# Antibody Fv variants against a DUF2867 domain-containing protein

The target was a DUF2867 domain-containing protein from a candidate division NC10 bacterium, and the sequence used may represent a single domain. The binder was an antibody Fv with a heavy chain (HC) and a light chain (LC).

Target sequence: MPGGGRIDPADHLRRPWRVHALAAAERLALHDVWEVATPLAPGVTLAAWLEAFRGEPRSLASRALFGVRAALGRVLRLDPGSAGFVAAYQEPDEQLFRIANRTVTAFLHVSVADRRPRLAVYVRPKGRLGRAYMQLIEPFRRWVVYPAMLAAGGRAAVRLNRDHPSPRPLP

Starting design: VH: EVQLLESGGGLVQPGGSLRLSCAASGFTLDDYDMAWVRQAPGKGLEWVSLLESGDDDAYYADSVKGRFTISRDNSKNTLFLQMNRLRVEDTAVYFCVRKNDQSGNPFDLWGRGTLVTVSS VL: DIQMTQSPSTLSASVGDRVTMTCRASQTLYLLFAWYQQKPGKAPKLLIYQATKLQSGIPSRFSGSGSGTEFTLTISSLQPDDVATYYCQQALTRHTFGLGTKVEIK

Co-folded model of the target and the binder:
Amino acid sequence: MPGGGRIDPADHLRRPWRVHALAAAERLALHDVWEVATPLAPGVTLAAWLEAFRGEPRSLASRALFGVRAALGRVLRLDPGSAGFVAAYQEPDEQLFRIANRTVTAFLHVSVADRRPRLAVYVRPKGRLGRAYMQLIEPFRRWVVYPAMLAAGGRAAVRLNRDHPSPRPLP
Amino acid sequence: EVQLLESGGGLVQPGGSLRLSCAASGFTLDDYDMAWVRQAPGKGLEWVSLLESGDDDAYYADSVKGRFTISRDNSKNTLFLQMNRLRVEDTAVYFCVRKNDQSGNPFDLWGRGTLVTVSS
Amino acid sequence: DIQMTQSPSTLSASVGDRVTMTCRASQTLYLLFAWYQQKPGKAPKLLIYQATKLQSGIPSRFSGSGSGTEFTLTISSLQPDDVATYYCQQALTRHTFGLGTKVEIK
């Protein structure tokens, strides 16, 4: 993938991330890890990258997938609205976001390893409906959502690296 | 009306057994993690047990592990706590509670409690 | 197990006073934290979830703050109806409660 790729989960689990204790406490399993190919230049922080990443345009495929997910949730009588991700912690080298509904509890862990941003997803499906839902959406996540996020993350990294001479933006 | 109603408390001798019931109304009990919290007279709150939604995994405080069993009957929308080998220190009001994972795991719904007294 | 240290154990104040109480956790909880109110002879009632969010039906004079290991419950203007014991709770694992802060009217 031009924006990055999938990482062996074992590599992520061997690192001493703060998320591990919280994931164990809520019984979430690491589902997958994705890494942006473009390393951040020295002086570019995870927080700056994440802010730039949020500002990146979303692809039509990603927007369509969110629409399909919402429609599928209505048809399968899953939680029709989510509360959205809530920031659990924000540290210089890792940030954690949590979402929970009646079918799943999930963490989105955002980190920097060897100067490359990573997106790691921890999940606990709830009951057979939650397990079925995760199976149903798995190909869309793998082939549409994460490639688009990695491409956006790569563009954000390239843009920030060009502008990197300042350790932080002026107010 | 969304409610939890406990029953089955009473006076029992040390070493005896009781089964507490908690009837849920206004929601499906199996959609939520459910728990028991107890309060000894004049004391604070102590989590006792939790039963996960969907998977029926059960967890217990160390003070009750091996003696208490949490379960549910989905056809009756009722949660149970089987208490065996009761001790005087198990004397408490027992609350049935619902956990809200979406809100960061608080106990957002409480029953009125049922008193268990263990004395010789 | 996560230890929850709640202070003060008893708090006496006049009607209309701003009242604060604190809860400290032995490890970082982030947003997995809640506050409860219990009046004598009644079941506890959820006040604050996710450390800062007000539960539906709770008066706006109640507020929560903090993250990490130190958390504060504030009553902006104490009312007679607020006489109760307040408990903090860690919601990360095993759901440990503080020992409570009893609020009284002077």

The site spanned helices (including Leu22, Ala25, Glu26 and Arg131), strands (including Val86, Ala88, Tyr89, Arg98, Ala100, Asn101 and Arg124) and loops (including Arg27, Asp79, Arg102 and Lys126). Numbering is sequential along each chain. Binder residues are marked HC or LC, and unmarked residues belong to the target.

All structures and binding effects described here are computational predictions, not experimental measurements. Each design was built on and compared with the reference, the best design up to that point, which was initially the starting design.

## 1. HC D31T/Y59F and LC L32K

HC D31T/Y59F with LC L32K was predicted to impair binding severely. In the reference, HC Asp31 formed a salt bridge with Arg102, HC Tyr59 hydrogen-bonded to and packed against Arg27, and LC Leu32 lay against Arg98. The changes removed a carboxylate and a hydroxyl and put a positive charge next to an arginine. Any of these could have contributed, but the variant could not be placed reliably on the target. The reference was retained.

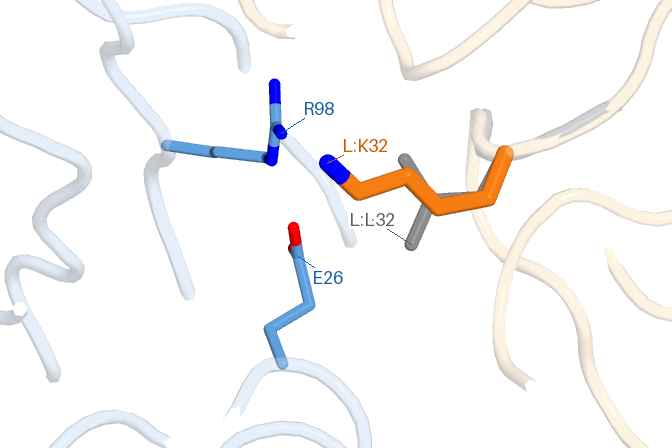
LC L32K near Glu26 and Arg98, overlaid on the reference pose, with the old side chain in gray, the new one in orange and target residues in blue. Dashes in these pictures mark polar contacts in a single prediction; the description keeps to bonds found in a majority of the models.

## 2. HC G54D/G104I/N105F

A large loss of affinity was expected for HC G54D/G104I/N105F, which was discarded. HC Asn105 in CDR-H3 had hydrogen-bonded to both Glu26 and Arg98, something a phenylalanine side chain cannot do. HC Gly54 and HC Gly104 had only grazed Gly127 and Arg98, respectively, although replacing glycines can restrict a loop's shape. No dependable binding mode emerged to distinguish these explanations.

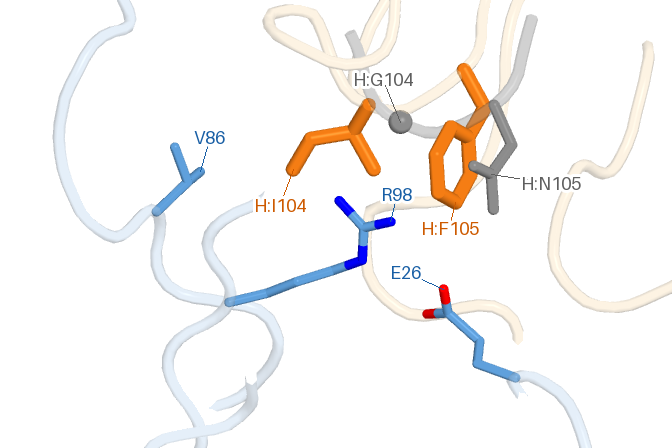
HC N105F and HC G104I with Glu26, Val86 and Arg98.

## 3. HC G54E/Q102Y

HC G54E/Q102Y was predicted to impair binding and was not kept. HC Gln102 had hydrogen-bonded to Asp79 and packed against Asn101, and a rigid aromatic ring may have fitted poorly in place of its flexible amide. HC Gly54 again became acidic, so its contribution could not be excluded. The position of the variant on the target was uncertain.

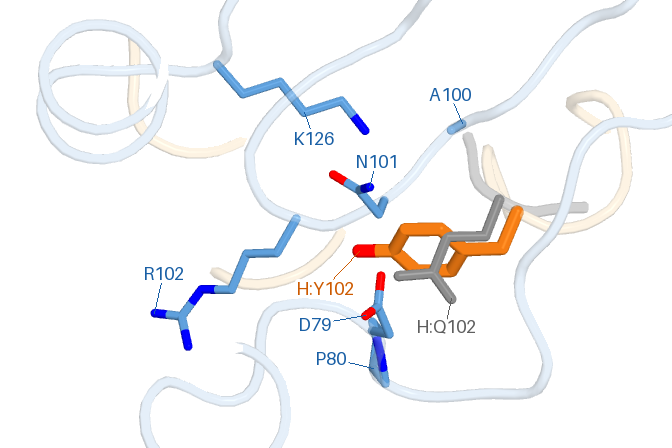
HC Q102Y with Asp79, Pro80, Ala100, Asn101, Arg102 and Lys126.

## 4. HC E52K and LC L32N

Combining HC E52K with LC L32N was expected to reduce affinity sharply. HC Glu52 in CDR-H2 had formed a salt bridge with Arg27, so lysine probably turned an attraction into a repulsion. At LC position 32, asparagine offered less nonpolar surface to Arg98 than leucine had. The modelled complex was too uncertain to confirm either effect, and the reference stood.

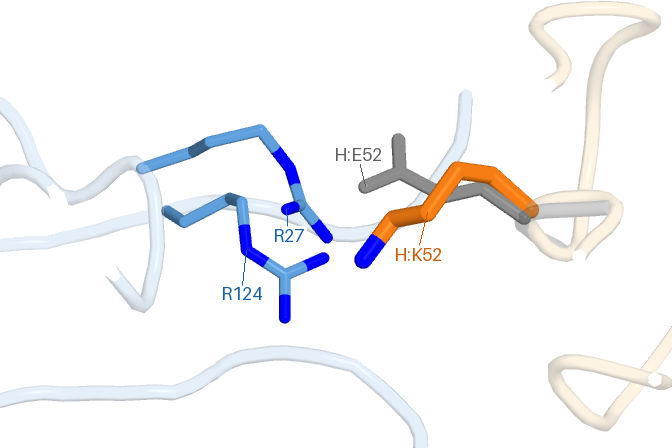
HC E52K with Arg27 and Arg124, overlaid on the reference pose.

## 5. HC Q102D and LC L31G

Predicted binding was greatly impaired by HC Q102D with LC L31G, and neither change was adopted. Aspartate put a shorter, negative side chain where HC Gln102 had bonded to the likewise acidic Asp79. Glycine removed the side chain with which LC Leu31 had covered Val86. Both were plausible liabilities, although no reliable pose was obtained.

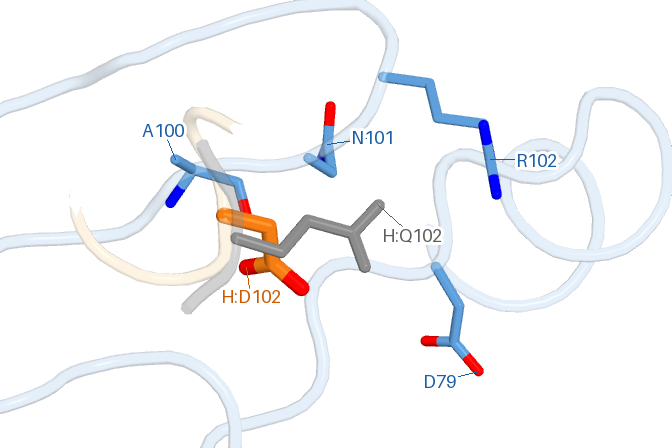
HC Q102D with Asp79, Ala100, Asn101 and Arg102.

## 6. HC D31Q/Y32V/D55R

HC D31Q/Y32V/D55R left predicted binding essentially unchanged, and the reference remained in place. HC Gln31 replaced the salt bridge to Arg102 with a hydrogen bond and packing. HC Arg55 gave up the salt bridge to Arg131 and brought a like charge close to it, while HC position 32 had no persistent contact before or after. These salt bridges therefore appeared dispensable, unless gains and losses had cancelled.

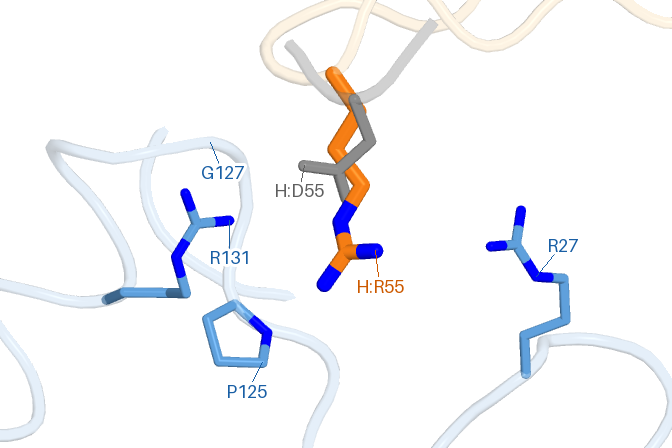
HC D55R with Arg27, Pro125, Gly127 and Arg131.

## 7. HC S53Y/D55E

No appreciable change in affinity was expected from HC S53Y/D55E, which was not carried forward. Whereas HC Ser53 had only brushed Lys126, tyrosine packed against Pro80, Asn101 and Arg102 and hydrogen-bonded to the backbone of the latter two. HC Glu55 lay against Lys126 and Gly127 instead of pairing with Arg131.

The Fv also moved. HC Asp31 gained a salt bridge with Arg77 and packing on Pro80, and LC Tyr30 reached Arg18, but HC Tyr59 and LC Leu31 lost their packing on Arg27 and Val86, respectively. The new contacts seemed to offset the lost ones.

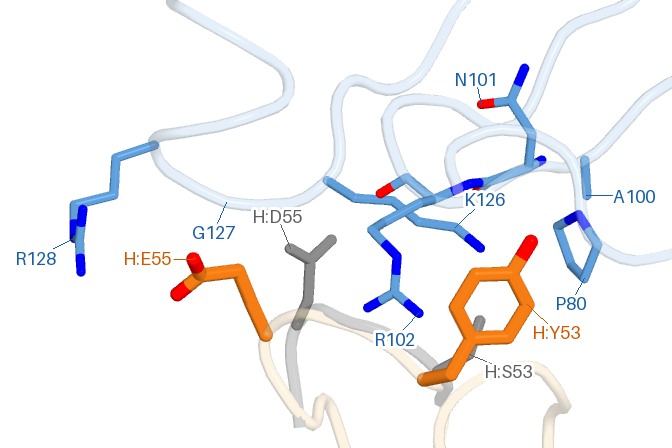
HC S53Y/D55E with Pro80, Ala100, Asn101, Arg102, Lys126, Gly127 and Arg128, with the reference overlaid on the new pose.

## 8. HC S53D and LC A91L/L92I

HC S53D with LC A91L/L92I was predicted to impair binding markedly and was set aside. LC Leu92 in CDR-L3 had rested on the helical residues Leu22 and Ala25, where a β-branched isoleucine might fit differently. LC Ala91 had made no lasting target contact, and HC Ser53 had been only marginally in contact with Lys126. With no trustworthy model of the complex, the size of the loss remained unexplained.

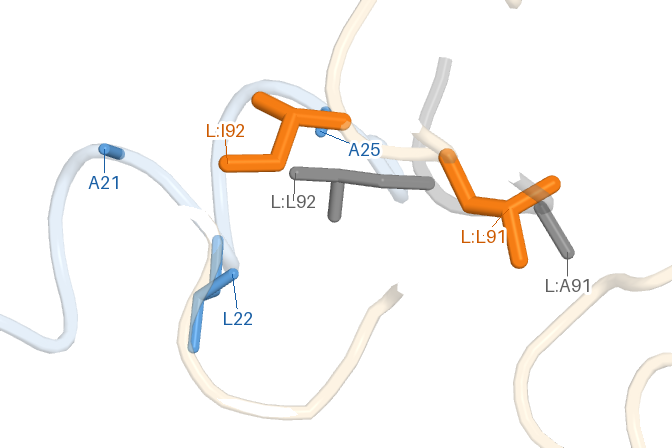
LC A91L/L92I with Ala21, Leu22 and Ala25.

## 9. HC D101Y/Q102T

The adjacent changes HC D101Y/Q102T were expected to reduce affinity substantially. HC Asp101 had formed salt bridges with Arg124 and Lys126 and a backbone hydrogen bond to Arg98. Tyrosine removed the charge that suited this basic patch, and threonine probably lacked the reach of HC Gln102 toward Asp79. The variant had no well-defined pose, and the reference was kept.

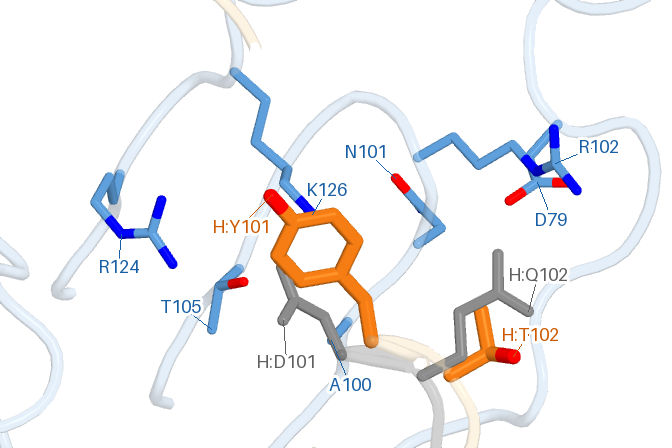
HC D101Y/Q102T with Asp79, Ala100, Asn101, Arg102, Thr105, Arg124 and Lys126, overlaid on the reference pose.

## 10. HC D101P and LC F33L

For HC D101P with LC F33L, the prediction was a severe impairment of binding. Proline removed the carboxylate facing Arg124 and Lys126 and may have distorted the backbone that bonded to Arg98. LC Phe33 had no stable target contact, but could have supported CDR-L1 from within. The variant could not be positioned with confidence and was dropped.

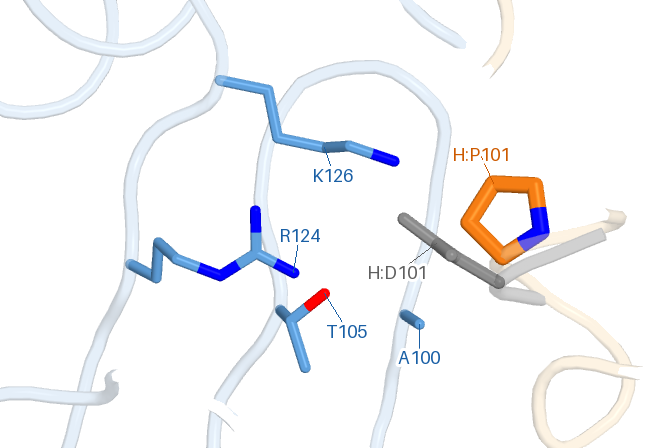
HC D101P with Ala100, Thr105, Arg124 and Lys126, overlaid on the reference pose.

## 11. HC P106A and LC R94P

HC P106A with LC R94P was predicted to improve binding, and this design became the reference. Neither position contacted the target consistently before or after, so direct contacts did not explain the gain. The pose shifted, however. Removing a proline from CDR-H3 and adding one to CDR-L3 may have altered how the loops presented neighboring residues.

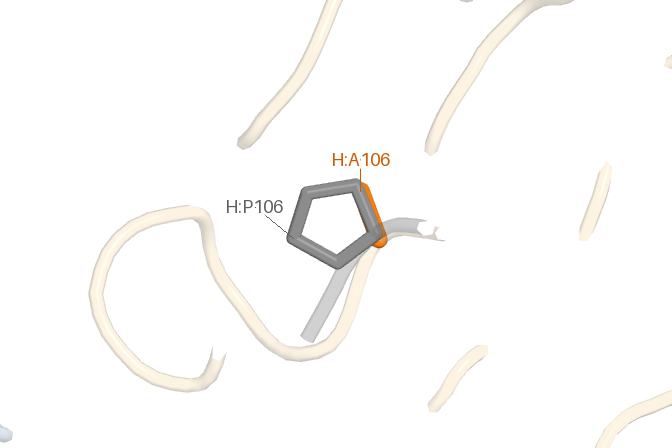
HC P106A, with no target residue close enough to be drawn.

## 12. HC Q102L and LC L31A

Affinity was expected to fall steeply with HC Q102L and LC L31A, so the reference was unchanged. In its shifted pose, HC Gln102 packed against Ala100 and hydrogen-bonded to its backbone, while LC Leu31 covered Val86 and Ala88. A leucine side chain could not supply that bond, and alanine offered much less hydrophobic surface. As in design 5, both positions changed together and no credible pose resulted, leaving their separate effects unknown.

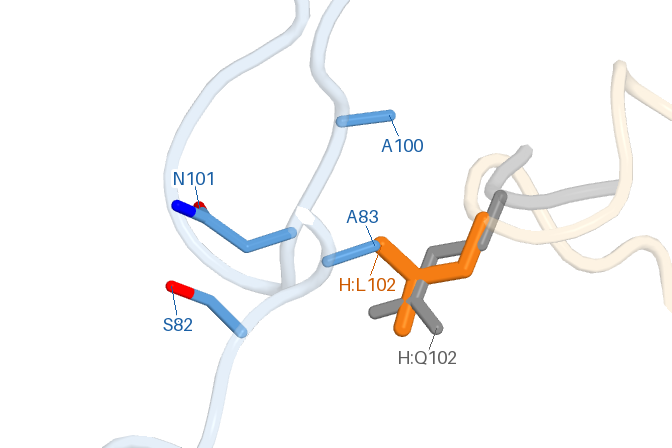
HC Q102L with Ser82, Ala83, Ala100 and Asn101.

## 13. HC A58T and LC L29V/L32F

HC A58T with LC L29V/L32F was expected to enhance affinity, and all three changes entered the reference. LC Phe32 packed against Glu26 and Arg98, as leucine had, and its flat ring may have suited the arginine better. HC position 58 and LC position 29 made no sustained target contact in either design, and LC Leu92 lost its packing on Leu22. The phenylalanine was a plausible source of the gain, but it was not tested alone.

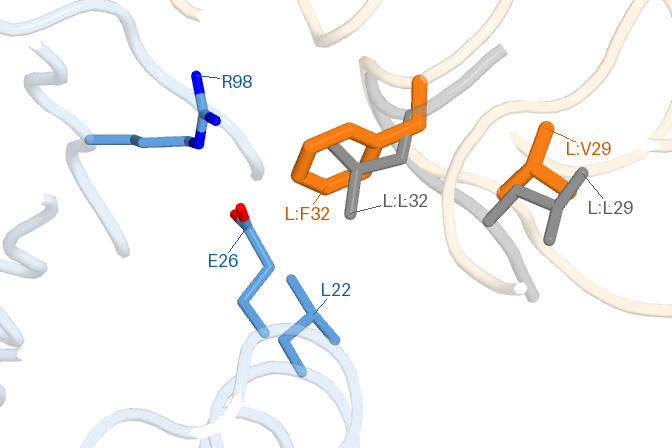
LC L29V/L32F with Leu22, Glu26 and Arg98.

## 14. HC S103Y and LC H95Y

An improvement in binding was predicted for HC S103Y with LC H95Y, making this design the reference. Neither the original residues nor the tyrosines engaged the target steadily, so the contacts offered no explanation. The rings may have helped to organize CDR-H3 and CDR-L3.

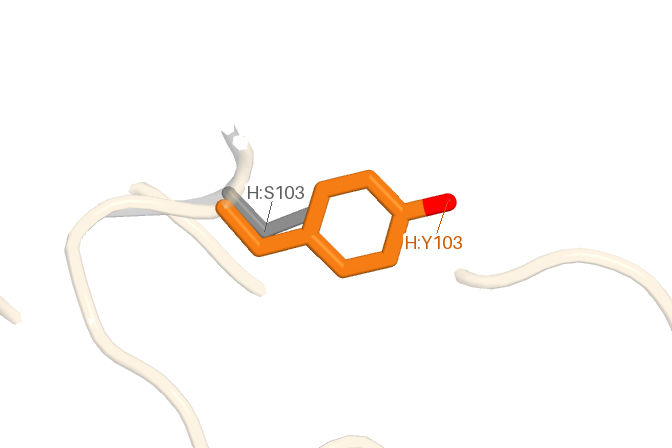
HC S103Y, with no target residue near enough to be shown.

## 15. HC D101F and LC T93V

HC D101F with LC T93V was predicted to impair binding strongly and was not retained. HC Phe101 packed against Ala100 and Asn101, but lost the aspartate's salt bridge with Lys126 and backbone bond to Arg98. LC position 93 only skimmed Ala25 in both designs.

As the Fv shifted, HC Asp31 reached Arg77 and Pro80, and HC Ser53 met Arg102. However, HC Asp55 parted from Arg131, and both HC Asn105 and LC Phe32 lost Glu26. Together with designs 9 and 10, this suggested that HC Asp101 anchored the interface.

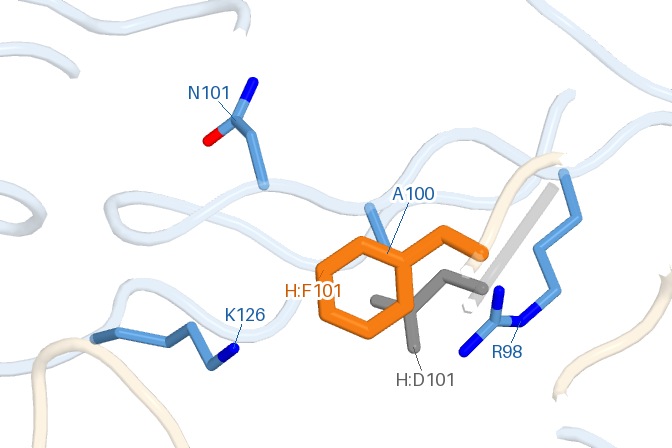
HC D101F with Arg98, Ala100, Asn101 and Lys126, with the reference overlaid on the new pose.

## 16. HC D101E and LC L92I

Reduced affinity was expected for HC D101E with LC L92I, and the reference stood. HC Glu101 kept the interactions with Arg98 and Lys126 and added a salt bridge with Arg124 and a hydrogen bond to Thr105. Its longer side chain also approached the negative Glu26, which may have outweighed these additions. LC Ile92 packed on Leu22 instead of Ala25, and LC Phe32 also gained contact with Leu22. Because LC L92I had also appeared in design 8, it remained another possible cause.

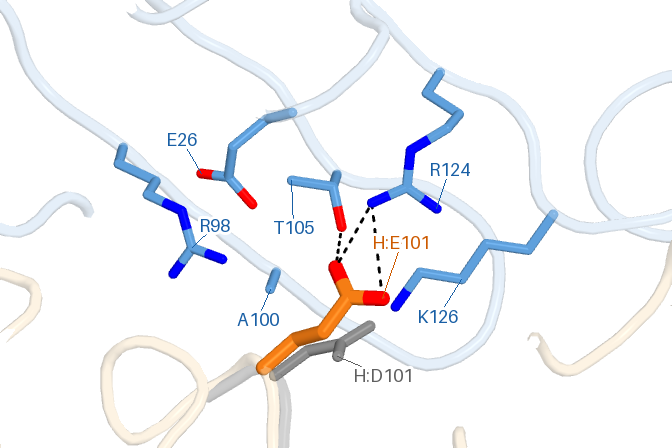
HC D101E with Glu26, Arg98, Ala100, Thr105, Arg124 and Lys126.

## 17. HC N105A and LC F32I

HC N105A with LC F32I was predicted to impair binding severely and was discarded. HC Ala105 lost the hydrogen bonds to Glu26 and Arg98, and LC Ile32 left the same residues to pack on Ala88. In the displaced pose, HC Asp31, HC Glu52 and HC Asp55 lost their salt bridges. HC Asp30 took over Arg102, while HC Ser53 and HC Asp55 contacted Lys126, apparently without compensating. Releasing Glu26 and Arg98 had probably unsettled the wider interface.

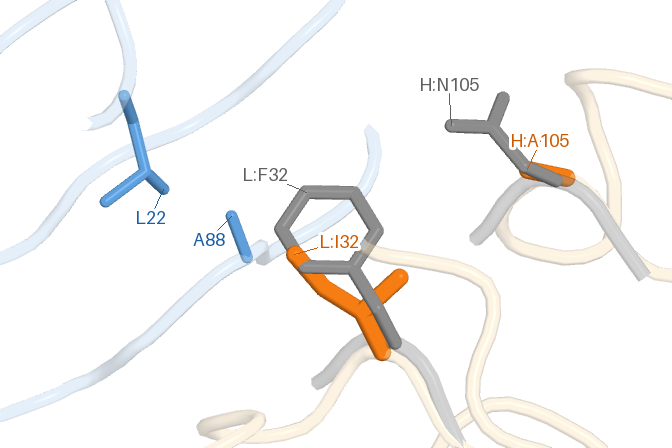
HC N105A and LC F32I with Leu22 and Ala88, with the reference overlaid on the new pose.

## Final design and preferences of the target

Design 14 was the best overall, carrying HC A58T/S103Y/P106A and LC L29V/L32F/R94P/H95Y. Its interface was modelled with confidence, and it was predicted to bind far better than the starting design.

Final design: VH: EVQLLESGGGLVQPGGSLRLSCAASGFTLDDYDMAWVRQAPGKGLEWVSLLESGDDDTYYADSVKGRFTISRDNSKNTLFLQMNRLRVEDTAVYFCVRKNDQYGNAFDLWGRGTLVTVSS VL: DIQMTQSPSTLSASVGDRVTMTCRASQTVYLFFAWYQQKPGKAPKLLIYQATKLQSGIPSRFSGSGSGTEFTLTISSLQPDDVATYYCQQALTPYTFGLGTKVEIK

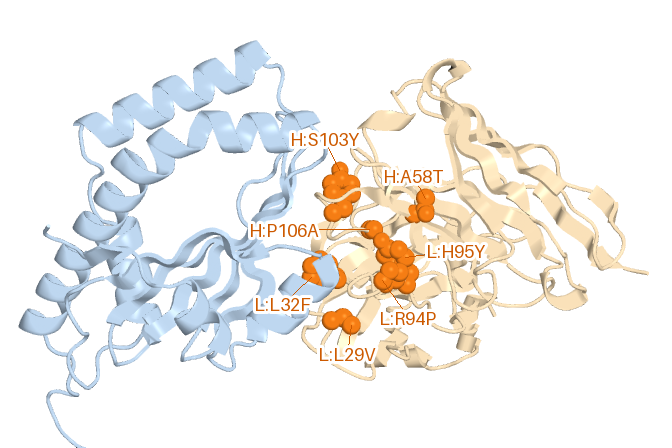
The final complex, with the target in pale blue, the binder in pale orange and side chains that differ from the starting design as orange spheres.

The predictions favored preserving the contacts around Glu26, Arg98 and Lys126. These called for a short acidic side chain at HC 101, a hydrogen-bonding amide at HC 105 and a nonpolar residue at LC 32, with phenylalanine in the best design. HC Glu52 and HC Tyr59 supplied a carboxylate and a hydroxyl for Arg27. LC Tyr30 covered Leu22 and Tyr89, LC Leu31 covered Val86 and Ala88, and LC Leu92 rested on Ala25. HC Asp31 and HC Asp55 paired with Arg102 and Arg131 but appeared more replaceable.

The models disfavored designs that replaced HC Asp101 or HC Asn105, made HC 52 positive or HC 54 acidic, shortened LC Leu31, or placed lysine, asparagine or isoleucine at LC 32. Designs containing LC L92I or replacing HC Gln102 also fared poorly, although that glutamine was not among the final contacts. Since changes were always combined, these assignments remained inferences. Overall, the predictions favored keeping the polar anchors and hydrophobic packing intact while varying nearby loop residues that did not touch the target.